Q: The target is a MerR-type helix-turn-helix domain protein from Bacillota.

Its sequence is: MTYSIKEVSEKVGLSIYTLRFYDKQGLLPFVARNQVGYREFTDGDLNIIHTICCLKDTGMKINDIREYVNDIMAGPTTIAHRQQLLSEHRAEVLTKQQKIADNLREIDYKLEMYEADDSFEQVSREIQFASREKEQNHLENPYKITNKS

The starting design, an 84-residue minibinder, is: SPYGLDNLDHIDEILNYIERVERAAGVDEDVDDDEDDELVDKFLDVKDASAVGQPEGALQRLAAFFERRFPGVSADELIALIKR

A model of the two together, with the target as the first chain:
């Protein structure tokens, strides 16, 4: 079973031009061209492309992705190097995941504050404090404070 | 690189734009000939020239090829996207 570049684009969610770019950058050395000169992909090729997409989506740089694909093409003698590359990348991904989790906690905290029965009072106090800080430090005060009764 | 062309997300954005233009032009997407690779080659020339700070000639050649490939479509948006 083989696939055209259009069929691969639809299956993996990459544009056709992105697939051509990846090939020109040495990321798809496993892809052959058929007798007409068109790229023709196999199921094994799709498995490797799926891995490339995962590495890219988690922030691996193109040179490291190329190194990993070159290891694949070299065969099983490169397993230890593949393990090193992916372990180092995994550590970077875990760091990013923790940062996103920390940022999400701040978002959740703000949502909780805005949903509280006293949200108007809390927000009013924050604005008043921030406004006072600008004035106390002789800074332009961008906050608009209105008196409501 | 002055155009951020070492960022795969930015590159994907540019290449997705080209595909939208190709699709709007009604090009048979099953065709995968040398002319389609040449457009990618022209884009790679811009990437390489940008890395050494001299992208203008490569940009002009890409724009000319793009407008020849897609008659009636200006390269202005493509160039603006690359420079973003």
């Amino acid at each position: 079973m083989t696939y055209s570049i259009k069929e691969v684009s639809e299956k993996v969610g990459l544009s056709i031009y992105t697939l051509r770019f990846y090939d020109k950058q040495g990321l798809l050395p496993f892809v052959a061209r058929n007798q007409v000169g068109y790229r023709e992909f196999t199921d094994g090729d799709l498995n490797i492309i799926h891995t490339i997409c995962c590495l890219k989506d988690t922030g691996m740089k193109i040179n490291d992705i190329r190194e990993y694909v070159n290891d694949i093409m070299a065969g099983p003698t490169t397993i230890a190097h593949r393990q090193q590359l992916l372990s180092e990348h995994r550590a970077e991904v875990l760091t990013k995941q923790q940062k996103i989790a920390d940022n999400l906690r701040e978002i959740d905290y703000k949502l909780e504050m805005y949903e509280a029965d006293d949200s108007f009072e809390q927000v009013s106090r924050e604005i008043q404090f921030a406004s006072r800080e600008k004035e106390q430090n002789h800074l332009e005060n961008p906050y608009k404070i209105t008196n409501k009764s | 690189s002055p155009y951020g062309l070492d960022n795969l997300d930015h590159i994907d954005e540019i290449l997705n734009y080209i595909e939208r233009v190709e699709r709007a032009a009604g090009v048979d997407e099953d065709v995968d000939d040398d002319e389609d690779d040449e457009l990618v080659d022209k884009f790679l020339d811009v990437k390489d020239a940008s890395a050494v700070g001299q992208p203008e000639g490569a940009l002009q050649r890409l724009a000319a090829f793009f407008e020849r490939r897609f008659p009636g479509v200006s390269a202005d948006e493509l160039i603006a996207l690359i420079k973003r």

Where do they meet?

A: The target's site has an aromatic patch, Y17 and F21, bordered by basic residues including R20, K24, R33, R39 and K56. The binder covers it with its first two helices and the loop between them. All structures and binding effects here are computed, not measured.

Q: What does E19Q do in the binder's first helix?

A: Predicted binding is stronger, so it is kept. Like glutamate, glutamine rests against target S15 and hydrogen-bonds to the backbone of target I16, but it also packs against that isoleucine. Elsewhere, binder D34 gains a salt bridge to target R33. A neutral amide may be easier to shield from water here than a charge.

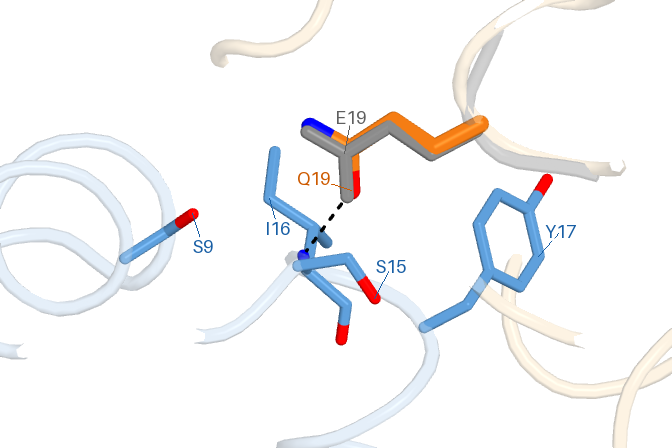
E19Q beside target S15, I16 and Y17, with the old side chain gray, the new one orange and target residues blue. The close-ups each come from a single predicted structure, whose polar contacts are dashed; the text counts only contacts that most of the models share.

Q: And its neighbour, with I18W?

A: That is predicted to be harmful. Both side chains lie against target Y17, so tryptophan finds no new partner, and its bulk may fit less comfortably.

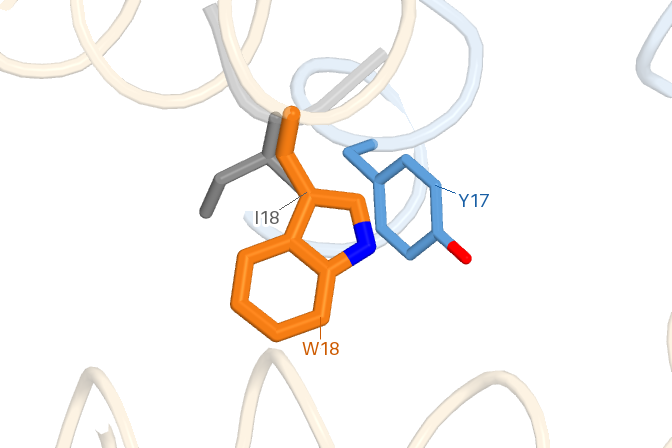
I18W beside target Y17.

Q: What about L15K, in the same helix?

A: Predicted binding is far weaker. Leucine sits against target Y17 and F21, whereas the lysine variant cannot be placed reliably on the target. A charge probably suits this aromatic patch poorly.

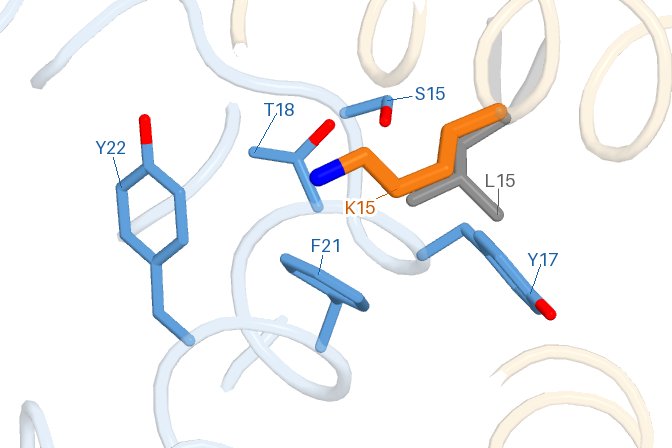
L15K with target Y17, T18, F21 and Y22.

Q: How does Q19H compare with the best design so far?

A: It is inferior by the score. Histidine still touches target S15 and I16 but loses the hydrogen bond to the latter's backbone. The rigid ring may be unable to match glutamine's geometry.

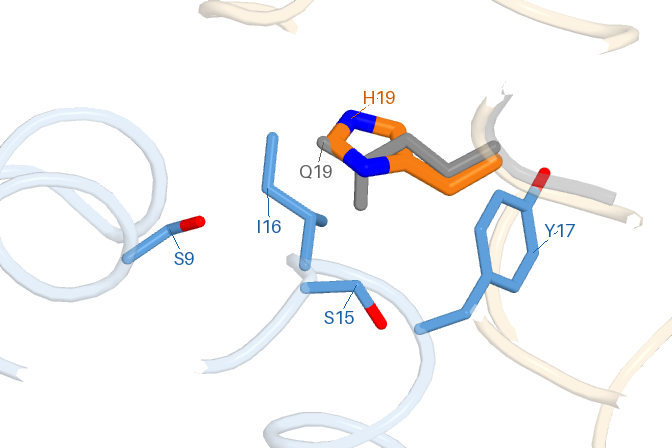
Q19H near target S15, I16 and Y17.

Q: What happens with D34Q, in the second helix?

A: The predicted effect is neutral, and D34 stays. Its salt bridge to target R33 gives way to a glancing contact, suggesting that this pairing contributes little.

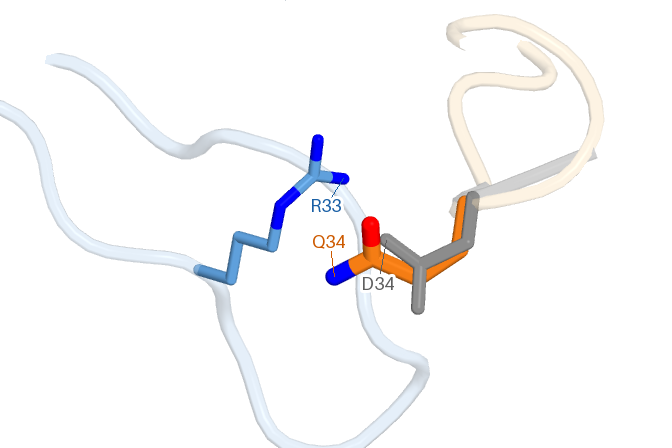
D34Q beside target R33.

Q: And Q19K/E29D, spanning the first helix and the loop?

A: The predicted effect is negative. Lysine leaves target S15 and I16, backbone hydrogen bond included, for target Y17. The shorter aspartate gives up E29's packing against target K6 and I16 and only grazes target R20. Other contacts shift too, with gains at target Y22 and losses at target Y38. Neither substitution can be blamed alone.

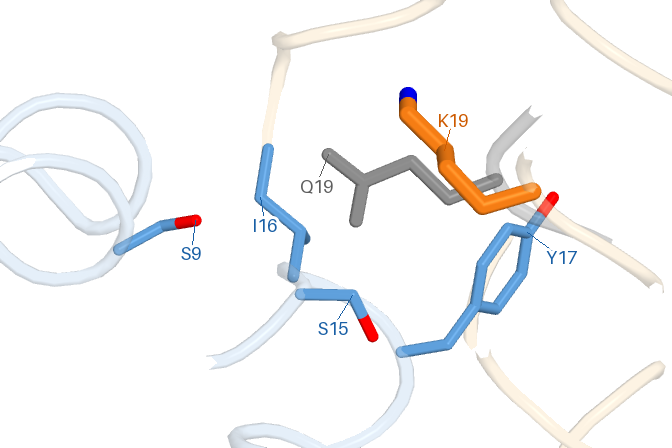
Q19K near target S15, I16 and Y17.

Q: What does D32Y do in the loop?

A: It weakens predicted binding. Aspartate forms salt bridges with target R20 and R39, makes backbone-mediated hydrogen bonds with target R33 and R39, and nestles against target I5 and Y38. Tyrosine retains only the Y38 contact. Binder D33 takes over the links to target R20 and the R39 backbone, which may cushion the loss of charge.

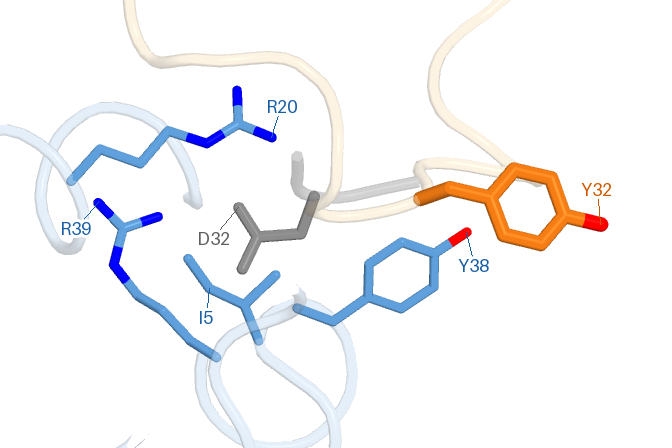
D32Y among target I5, R20, Y38 and R39.

Q: Back in the first helix, what about N16Y?

A: It is predicted to be harmless, but is not adopted. Asparagine's hydrogen bond to target S15 appears dispensable, since tyrosine only brushes that serine.

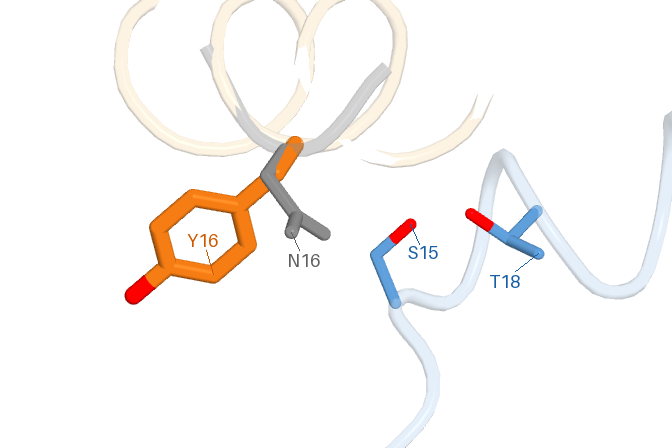
N16Y near target S15 and T18.

Q: And I11M, on the same helix?

A: This variant is inferior by the score. Either residue packs against target F21, so the contacts don't explain the difference. Methionine's greater flexibility may carry a cost.

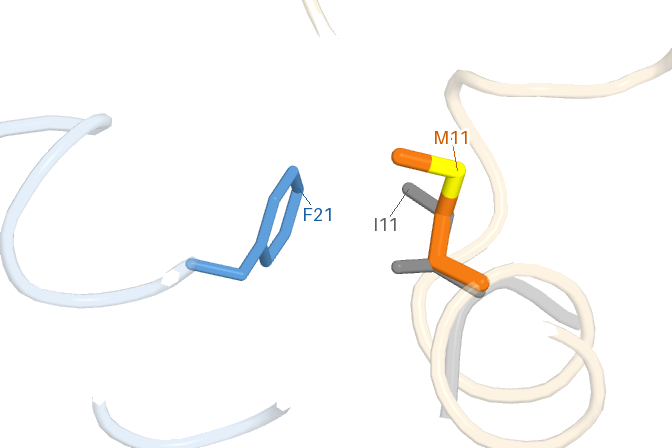
I11M beside target F21.

Q: How does the loop substitution D33S fare?

A: It is predicted to be helpful and joins E19Q in the best design so far. Serine leans on target Y38 just as aspartate does, while binder D36 loses its packing and salt bridge with target R20. Those contacts offer no clear reason, though less crowding of negative charge in this acidic stretch might help.

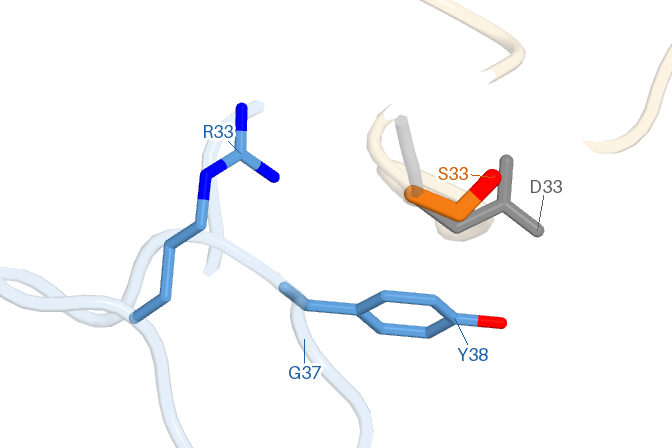
D33S near target R33, G37 and Y38.

Q: With that serine in place, what does D32Q do?

A: The predicted effect is strongly negative. No dependable bound arrangement emerges to replace the one in which aspartate bridges target R20 and R39. Glutamine can hydrogen-bond, but it is longer and uncharged, probably a poor match for these arginines.

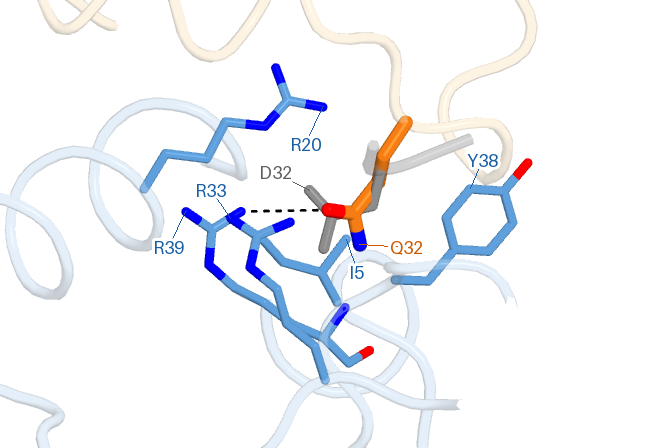
D32Q among target I5, R20, R33, Y38 and R39.

Q: And D32Y on this same background?

A: Predicted binding is far weaker. Aspartate's network disappears, tyrosine merely skims target R20 and Y38, and binder E29, V31 and S33 also lose contacts. The penalty is larger than before, plausibly because position 33 no longer has an aspartate to stand in.

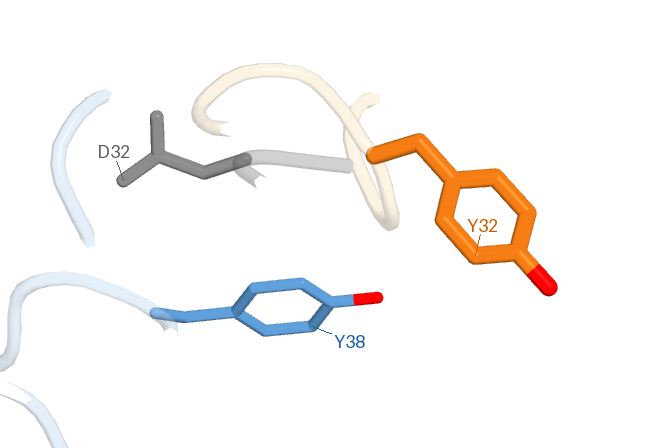
D32Y near target Y38, with the old binder laid onto the new pose.

Q: What about P2Q, near the binder's N-terminus?

A: The variant is about level by the score, and proline stays. Neither residue makes lasting contact with the target.

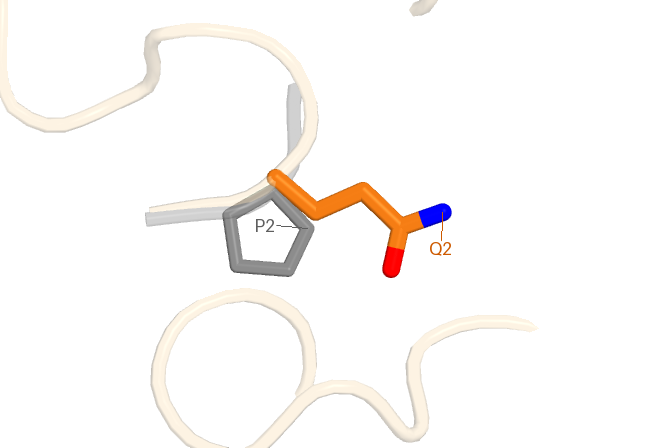
P2Q, with no target residue close enough to be drawn.

Q: And D41S, in the second helix?

A: It is predicted to be harmless and is not carried forward. Aspartate pairs with target K24, which serine hardly reaches. Competition from water may make that salt bridge worth little.

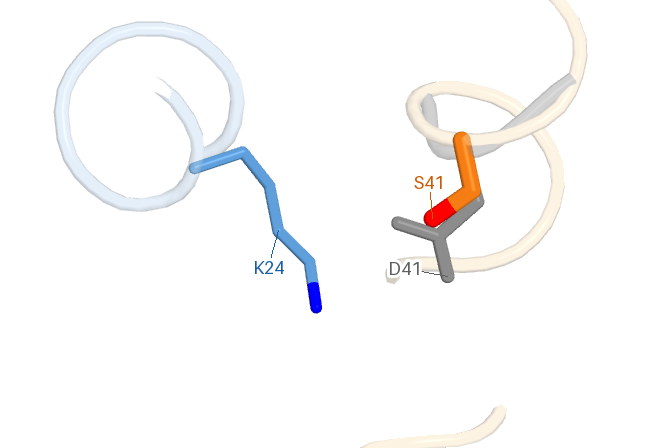
D41S beside target K24.

Q: What comes of D12I/D34E, one in each of these helices?

A: The pair is superior by the score, and both are kept. Position 12 trades a salt bridge with target K56 for packing against target T18 and K56, and binder L8 gains contact with target F21. Position 34 trades its salt bridge with target R33 for packing against it. Isoleucine may extend the first helix's nonpolar face, but no variant isolates either substitution.

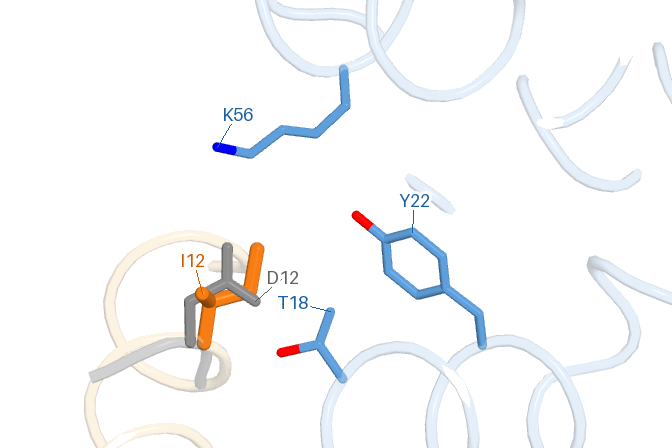
D12I near target T18, Y22 and K56.

Q: What does D30W do in the loop?

A: Predicted binding is essentially unchanged, so D30 stays. A hydrogen bond to target S4 is replaced by packing against target S4, K6 and E7. That polar surface may offer little reward for a large ring.

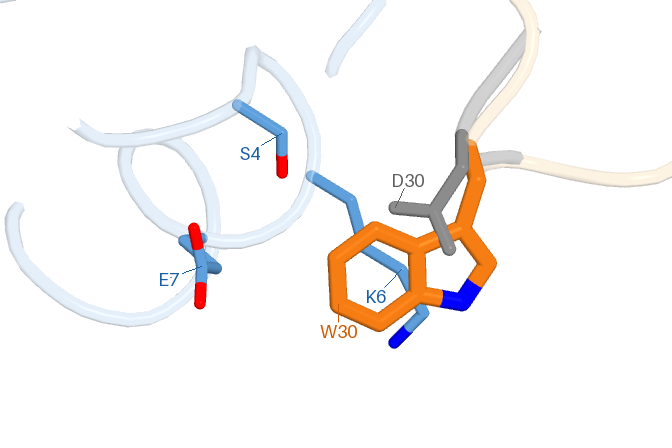
D30W beside target S4, K6 and E7.

Q: Which design is best overall?

A: The one carrying D12I/E19Q/D33S/D34E. Its predicted binding is far stronger than the starting design's, and its interface is modelled with confidence.

Its sequence is: SPYGLDNLDHIIEILNYIQRVERAAGVDEDVDSEEDDELVDKFLDVKDASAVGQPEGALQRLAAFFERRFPGVSADELIALIKR

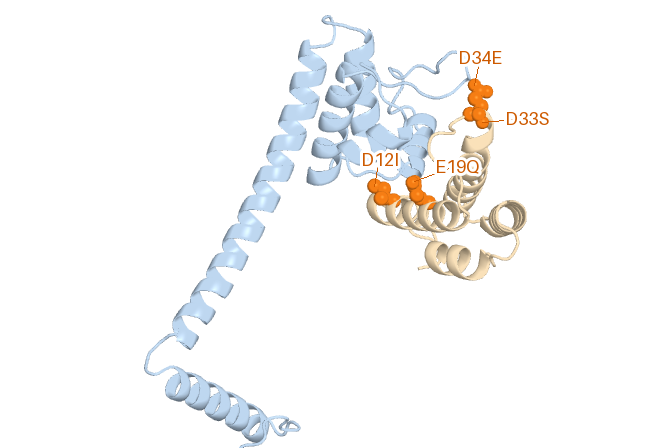
The final complex, with the target pale blue, the binder pale orange and the side chains of D12I/E19Q/D33S/D34E as orange spheres.

Q: So what does this target want from a binder?

A: The predictions favor a nonpolar face over target Y17 and F21. Binder I11, L15 and I18 supply it, each outperforming its one alternative. Binder L39, V40, F43 and L44 also cover the patch, though no variant tests them. At binder position 19, they favor glutamine, a neutral side chain that can hydrogen-bond to the target's backbone.

In the binder's loop, they favor a short acid, D32, between target R20 and R39, with small, neutral S33 beside it. Binder I12 and E34 are favored as a pair.

They argue against lysine at binder position 15, tryptophan at 18, methionine at 11, histidine at 19 and loss of the acid at 32. The single substitutions at binder positions 2, 16, 30, 34 and 41 matter little, so a modelled salt bridge or hydrogen bond is not enough to mark a position as essential.